# Tuning an antibody against ribosomal protein bL9

The target was large ribosomal subunit protein bL9 (rplI) from Lachnospira eligens: MDVILLEDVKTLGKKGQIVKINDGYARNYVLPKKLGIEATAKNLNDLKLARKREEKEAAEELAAAKELAAKIKECTVTVSMKTGEGGRTFGTVSTKEVAEEAKKQLGLDIDKKKMKLDVPIKALGNYIIQIKLHKDVTAELTVKVVEK

The starting binder was an antibody Fv: VH: EVQLVESGGGLVQPGRSLRLSCTASGFTFSDHYMDWVRQAPGKGLEWVAEIRNKANSYTTYYAESVKGRFTISRDDSKSIVYLQMNSLRTEDTALYYCARGYSTSWYRYFDYWGKGTTVTVSS VL: DIQMTQSPSSVSASVGDRVTITCRASQSISYYLNWYQQKPGKAPKLLIYDASSLQSGVPSRFSGSGSGTDFTLTISSLQPEDFASYFCQQSYDTPYTFGGGTKVEME

Co-folded model of the target and the binder:
Amino acid sequence: MDVILLEDVKTLGKKGQIVKINDGYARNYVLPKKLGIEATAKNLNDLKLARKREEKEAAEELAAAKELAAKIKECTVTVSMKTGEGGRTFGTVSTKEVAEEAKKQLGLDIDKKKMKLDVPIKALGNYIIQIKLHKDVTAELTVKVVEK
Amino acid sequence: EVQLVESGGGLVQPGRSLRLSCTASGFTFSDHYMDWVRQAPGKGLEWVAEIRNKANSYTTYYAESVKGRFTISRDDSKSIVYLQMNSLRTEDTALYYCARGYSTSWYRYFDYWGKGTTVTVSS
Amino acid sequence: DIQMTQSPSSVSASVGDRVTITCRASQSISYYLNWYQQKPGKAPKLLIYDASSLQSGVPSRFSGSGSGTDFTLTISSLQPEDFASYFCQQSYDTPYTFGGGTKVEME
Repeated sequence: MDVILLEDVKTLGKKGQIVKINDGYARNYVLPKKLGIEATAKNLNDLKLARKREEKEAAEELAAAKELAAKIKECTVTVSMKTGEGGRTFGTVSTKEVAEEAKKQLGLDIDKKKMKLDVPIKALGNYIIQIKLHKDVTAELTVKVVEK
Repeated sequence: EVQLVESGGGLVQPGRSLRLSCTASGFTFSDHYMDWVRQAPGKGLEWVAEIRNKANSYTTYYAESVKGRFTISRDDSKSIVYLQMNSLRTEDTALYYCARGYSTSWYRYFDYWGKGTTVTVSS
Repeated sequence: DIQMTQSPSSVSASVGDRVTITCRASQSISYYLNWYQQKPGKAPKLLIYDASSLQSGVPSRFSGSGSGTDFTLTISSLQPEDFASYFCQQSYDTPYTFGGGTKVEME
């Protein structure tokens, strides 16, 4: 029996592949467990249309991420730190603080878990934070740290 | 048993903001897409937004009527989907349903719905 | 956007009648068409997905057919609990759009 896999099955193949398997195995395990569906003419046409829909949606997702990354590259978020005698700073600027200020100042909802700081922000100045917007798109946000 | 419970509706003035929550139970929430569908009083159904699962990068989609104003999000650790509604207009007045999407891109239907939460946008 | 034109907007029928509701898409959506039932004050309930597949727990008197642009929901013998509104919904492409609904009411 030819079966279209609905998910990755290590012994059989990857999601969306058509595999030939024993009829008993298909009817008693693969089909009832919803690991696959029979490769009928209807289901093969459904696979084709589902692939086209997924490709369109993936392309739209990628394009949106690239557009947002381009906008973020032009942005600067201002964050303040307390300074003491001689202009020394106290503490660090967290990704939580940057995300909160990005929302306030720019209207951006950025997941702080998608932000990457190479080193802690401990001093005044300009920093670039990488933000993963998509598996293939990383944005760069300029953070300006100023005195409170 | 699958349950979806919406909350956060209310009466608000145009231009204001509101955040809806939908708490899910009885299924593996992280495997499913989640959607918002609304129904204006005496009207039909209008799809509003969808957020995909982790396997599909939590991608979001919006109806044109709400794009740029509404943001769908989810917290898989709490089994909650949110709808942040900004710059509300009188035409956003509706009963807002949380709906469970399917767990693969092959099956696109809403098999479980909450009871909805009412949003009224009025001066 | 894909427009869904549903007809009739209402139908008066008696218990035991055969009821047919149609739904037309503004472009081909293959079989990516779902049917929902909604009773007053209640959430929609999925009846049929992918044009003709019956959802678990839905009585066999409900059936769906069609592909491309023209779709039909049939209730073979109307029961008292079937007086409700019915909506088609395309799941081919975002925005997912619903038909305007058909109210099935007691004659």

The site centered on a helical stretch of the target from K42 to L68, together with loop residues D109 to D111 and strand residues L133 and H134. It mixed charged side chains with small and large hydrophobic ones.

All structures and binding outcomes here were predicted by computer, not measured. Binder residues carry a VH (heavy chain) or VL (light chain) label and are numbered sequentially along each chain. Each variant was made from the running best, initially the starting design.

## 1. VL S30Y + VL Y31S + VL D93S

With these replacements, the binder's predicted affinity stayed as poor as before. They moved a tyrosine along CDR-L1 and removed a negative charge from CDR-L3. Neither this variant nor the starting design could be placed reliably on the target, so the start remained the running best.

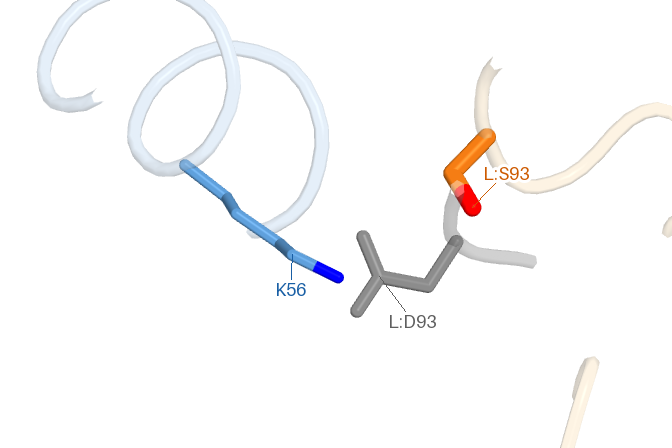
VL D93S beside target K56, with the old side chain in gray, the new one in orange and the target in blue. Each close-up shows one of several predicted models, with close polar atoms joined by dashes; only those that persist from model to model count as bonds in the text.

## 2. VH T59I + VL Y31S

Carrying this pair, the binder was expected to attach no more firmly than the start. A hydrophobic side chain in CDR-H2 and a smaller one in CDR-L1 left its position unresolved, and neither was kept.

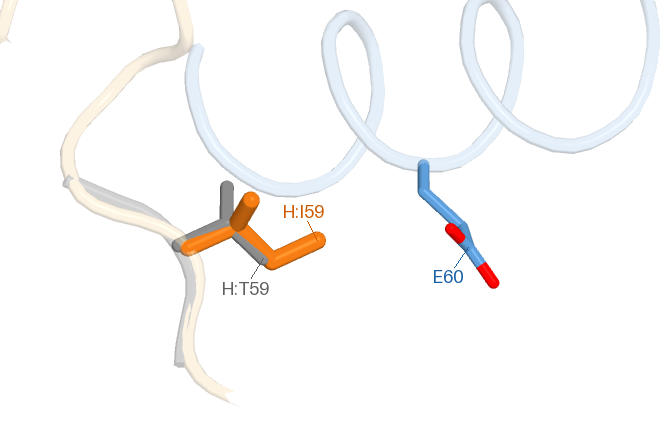
VH T59I near target E60, with the old binder laid onto the new pose.

## 3. VH S57R + VL Y31K + VL Y32K

Computed against the running best, this variant was flat for binding. Adding positive charge to both chains produced no dependable binding arrangement, and the starting design stayed.

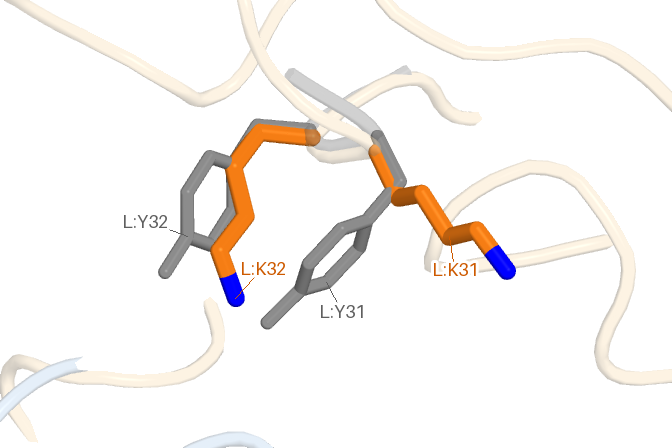
VL Y31K and VL Y32K, with the old binder overlaid and no target residue near enough to draw.

## 4. VH S57Y + VH Y102S + VL D50A

Introducing these replacements raised the predicted affinity greatly, and the binder now had a well-defined position. VH Y57, in CDR-H2, lay against target E61, A64, A65 and L133 and hydrogen-bonded to the L133 backbone. Tyrosine suits such a spot: its ring covers nonpolar surface while its hydroxyl can reach a polar partner.

VH S102 and VL A50 made no lasting contact with the target. That made the tyrosine the likeliest contributor, although removing bulk or charge at the other positions could have helped indirectly. All three were carried forward in the new running best.

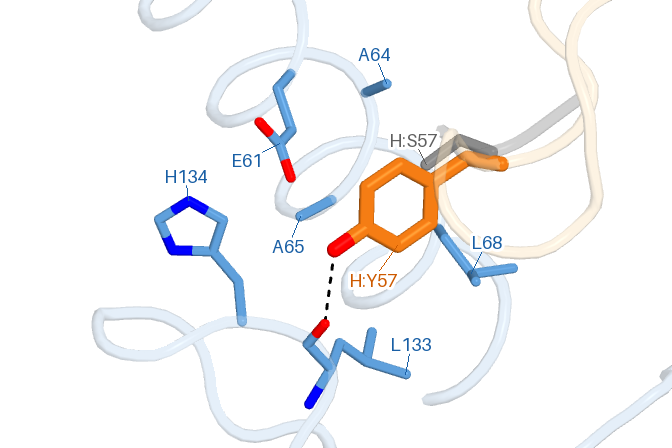
VH S57Y among target E61, A64, A65, L68, L133 and H134, with the old binder overlaid.

## 5. VH W106R + VH R108D

As for this CDR-H3 pair, the binder ended up binding far worse in the prediction, and both were dropped. Previously, the backbone of VH W106 had hydrogen-bonded to target R53, while VH R108 had formed a salt bridge with target E57 despite sitting near the positive R53.

Afterward, the binder had no reliable placement. An aspartate near E57 may have been repelled, but this variant could not separate the two replacements.

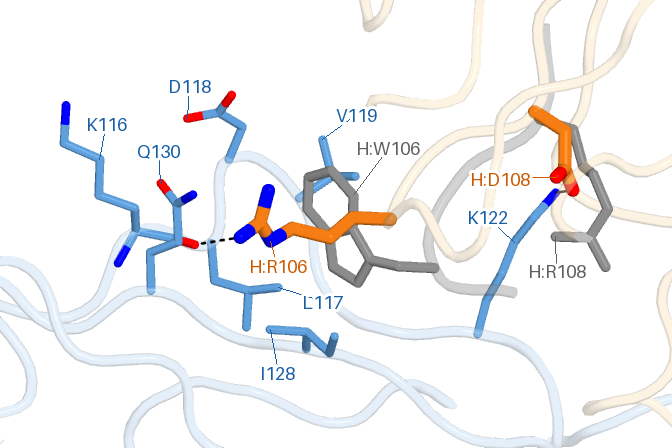
VH W106R and VH R108D with target K116 to V119, K122, I128 and Q130, the old binder laid onto the new pose.

## 6. VH W106R + VL Y31W + VL S91D

With these replacements, the modelled affinity stayed about where it was. VH R106 and VL D91 both preserved hydrogen bonds to target R53, made through the binder's backbone and so less dependent on the side chain. VL W31 rested on target D46, L47 and A50, where the tyrosine had made no consistent contact, and CDR-H2 gained packing against target D109 to D111.

The extra contacts brought no clear gain, and the running best was unchanged. Tolerance of VH W106R here pointed to VH R108D as the likelier problem in variant 5.

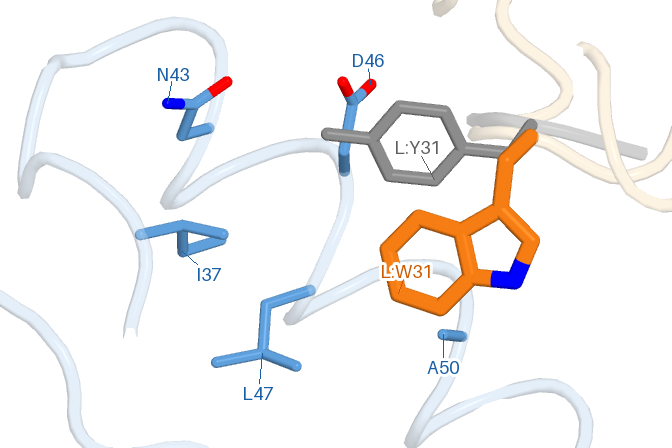
VL Y31W with target I37, N43, D46, L47 and A50.

## 7. VL D93R

Carrying VL D93R alone, the binder was predicted to attach far less firmly. The aspartate in CDR-L3 had formed a salt bridge with target K56, and with arginine the binder lost its defined position. Turning an attraction into a repulsion was the probable cause. The aspartate stayed.

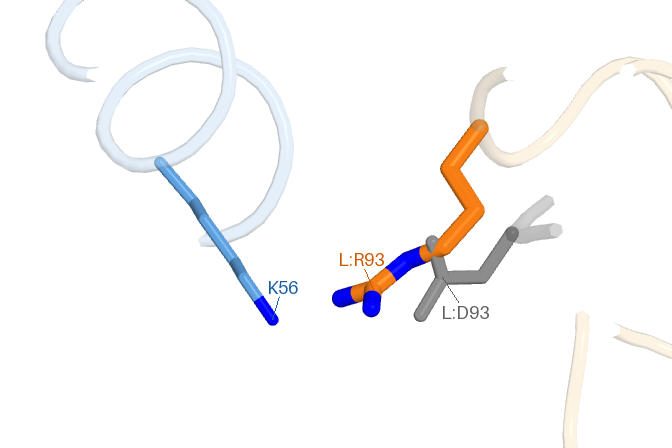
VL D93R beside target K56.

## 8. VH N53D + VH N56R + VL A50K

Computed against the running best, this set was slightly positive for binding. VH N56 had only grazed target E61, whereas the longer, positive arginine formed a salt bridge with it. VH position 53 and VL position 50 had no persistent target contact before or after.

Elsewhere, VH R108 lost both its bridge to target E57 and its unfavorable closeness to R53. The new bridge plausibly explained the gain, though it was not tested alone. All three replacements joined the running best.

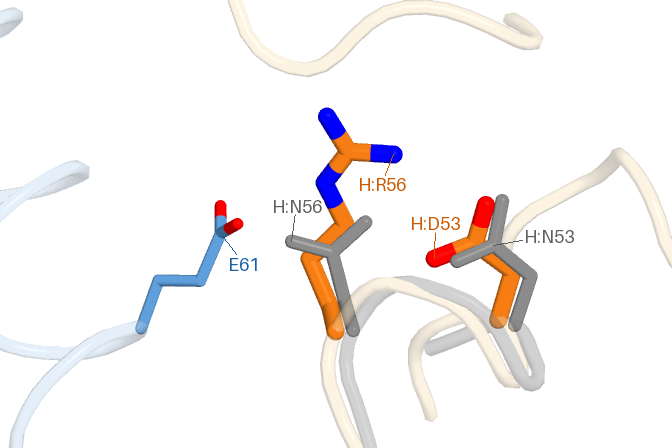
VH N56R and VH N53D with target E61.

## 9. VL T94K

Introducing VL T94K raised the expected affinity slightly. The threonine had not steadily engaged the target, but lysine formed salt bridges with target E57 and E60, about a helical turn apart. VH S105 also came to rest against E57.

CDR-L3 now offered neighboring opposite charges, VL D93 for the target's lysine and VL K94 for its glutamates, a match that probably accounted for the improvement. This became the running best.

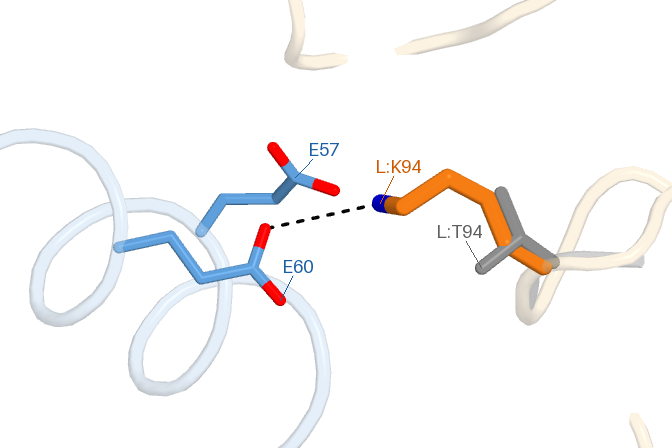
VL T94K with target E57 and E60.

## 10. VH K54N + VL Y31I + VL Y92M

As for this trio, the binder ended up with far worse predicted binding, and it was discarded. VH K54 had lain along target D109 and D111, forming a salt bridge with D109; asparagine offered only a hydrogen bond to the D109 backbone. VL I31 lost the tyrosine's contact with target A50. VL M92 still touched target L49 and R53 and kept its backbone bond to R53, but lost the hydrogen bond to the L49 backbone.

VH Y57 also lost its packing on target L133, and VH S105 its contacts with R53 and E57, although VH Y61 gained packing on E60. With losses so widespread, no single replacement could be blamed.

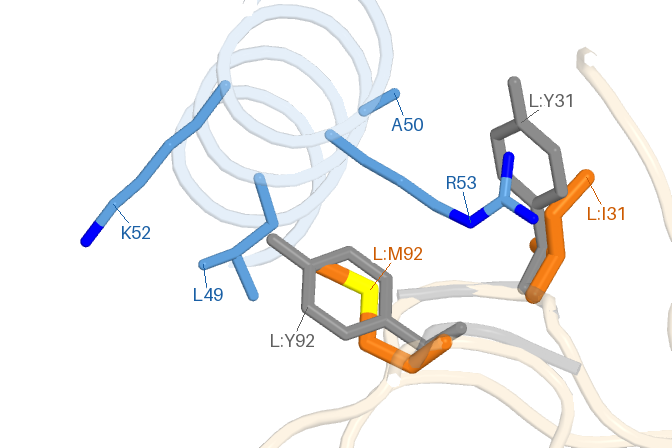
VL Y92M and VL Y31I with target L49, A50, K52 and R53.

## 11. VH W106K + VL Y31W

With this pair, the computed affinity barely moved. VL W31 extended the contact from target A50 to D46 and L47. VH K106 kept the backbone bond to target R53 but gave up the tryptophan's packing on E54, and VH Y57 lost its packing on E61. The gains and losses may have canceled, or each may have mattered little. Neither replacement was kept.

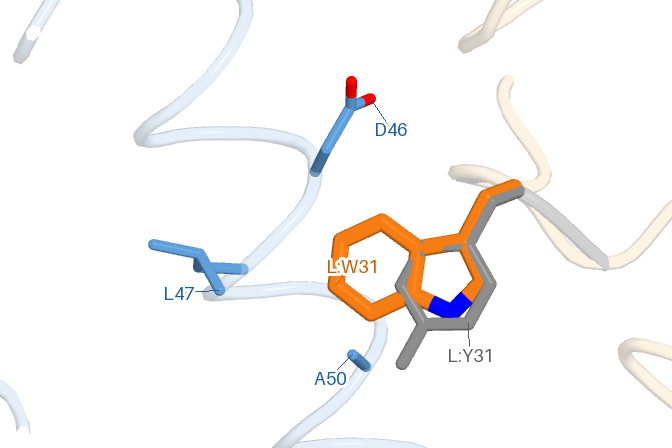
VL Y31W with target D46, L47 and A50.

## 12. VH Y57W + VL Y31W + VL D93E

Carrying these replacements, the binder was expected to attach about as firmly as before. VL E93 preserved the salt bridge with target K56, suggesting that charge mattered more than length there. VL W31 again covered target D46, L47 and A50.

VH W57 kept target L68 and L133, including the backbone hydrogen bond, but traded E61, A64 and A65 for I110. Elsewhere, VH gained packing on target E57, A58 and A64 while losing hydrogen bonds to R53, E60 and D109. The running best stood.

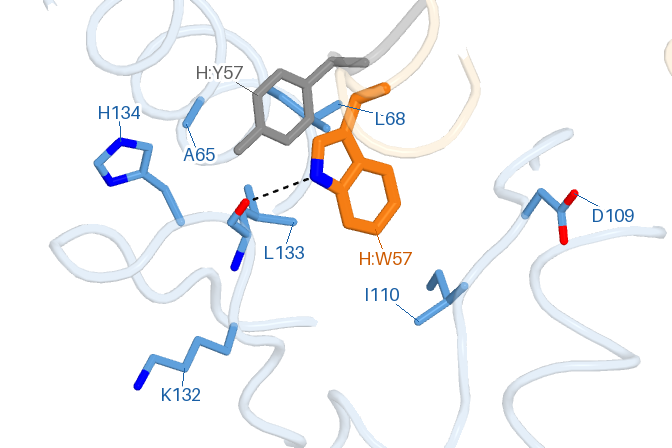
VH Y57W among target A65, L68, D109, I110, K132, L133 and H134.

## 13. VH Y57W

Introducing VH Y57W alone kept the predicted affinity about level. The larger ring again left target E61, A64 and A65, lying against L68, I110, I131 and L133 and still bonding to the L133 backbone. VH S105 gained a hydrogen bond to target E61, while VH K54, Y61 and W106 shed contacts.

Either aromatic side chain apparently served, perhaps because both combine a broad ring with a hydrogen bond donor. Tyrosine was retained.

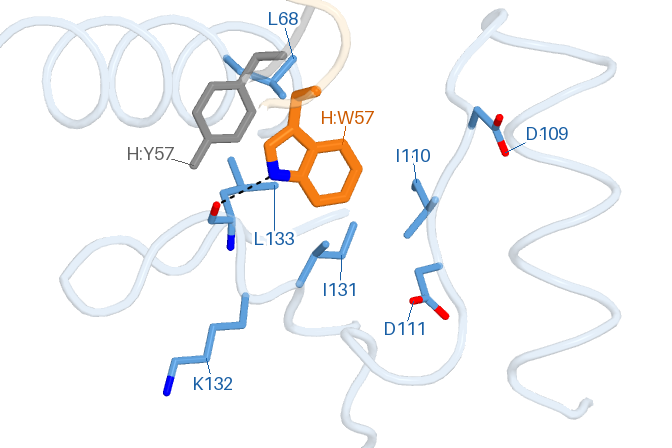
VH Y57W among target L68, D109 to D111 and I131 to L133.

## 14. VH R56K + VH Y57W

As for this pair, the modelled binder ended up binding about as well as before. VH K56 lay against target E61 and maintained the salt bridge, suggesting that either positive side chain would do. VH W57 again settled on target L68, I110 and L133 with the backbone bond intact. VH T59 gained contact with target A64, while VH Y61 and VH W106 lost contacts. Neither replacement was carried forward.

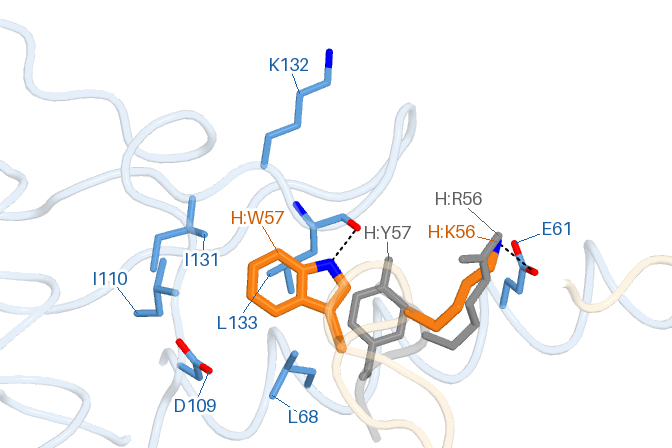
VH Y57W and VH R56K with target E61, L68, D109, I110 and I131 to L133.

## The final design

The overall best was variant 9: VH: EVQLVESGGGLVQPGRSLRLSCTASGFTFSDHYMDWVRQAPGKGLEWVAEIRDKARYYTTYYAESVKGRFTISRDDSKSIVYLQMNSLRTEDTALYYCARGSSTSWYRYFDYWGKGTTVTVSS VL: DIQMTQSPSSVSASVGDRVTITCRASQSISYYLNWYQQKPGKAPKLLIYKASSLQSGVPSRFSGSGSGTDFTLTISSLQPEDFASYFCQQSYDKPYTFGGGTKVEME

It differed from the start by VH N53D + VH N56R + VH S57Y + VH Y102S + VL D50K + VL T94K. Its predicted binding was far better, and its interface was modelled with confidence.

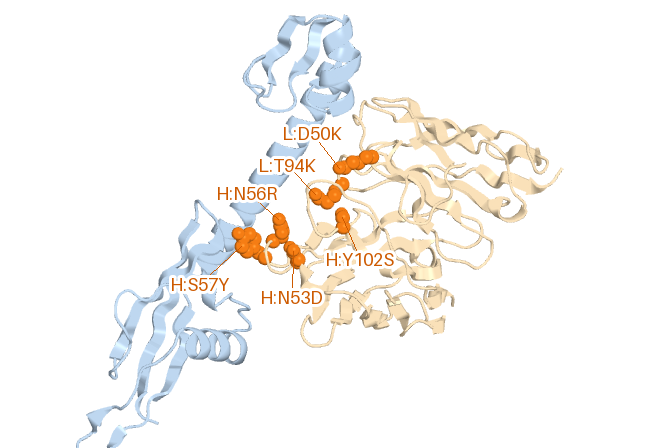
The final complex, with the target in pale blue, the binder in pale orange and side chains that differ from the start as orange spheres.

## What this target wants from a binder

The predictions favored an aromatic hydrogen bond donor, tyrosine or tryptophan, at VH 57, against target L68 and L133. They also favored locally matched charges: arginine or lysine at VH 56 for target E61, lysine at VL 94 for E57 and E60, and aspartate or glutamate at VL 93 for K56. VH R52 and VH K54 added bridges to target E57 and D109, respectively.

Target R53 was held by the backbones of VH 105 and 106 and VL 91 and 92, with VL Y32 and VL Y92 packed against it. Side chains at VH 106 and VL 91 appeared to tolerate change, and a larger ring at VL 31 added contact without evident benefit.

The clearest thing to avoid was a positive charge at VL 93. Less certainly, because they were tested only in combination, the predictions argued against an acid at VH 108 and against giving up VH K54, VL Y31 and VL Y92 together.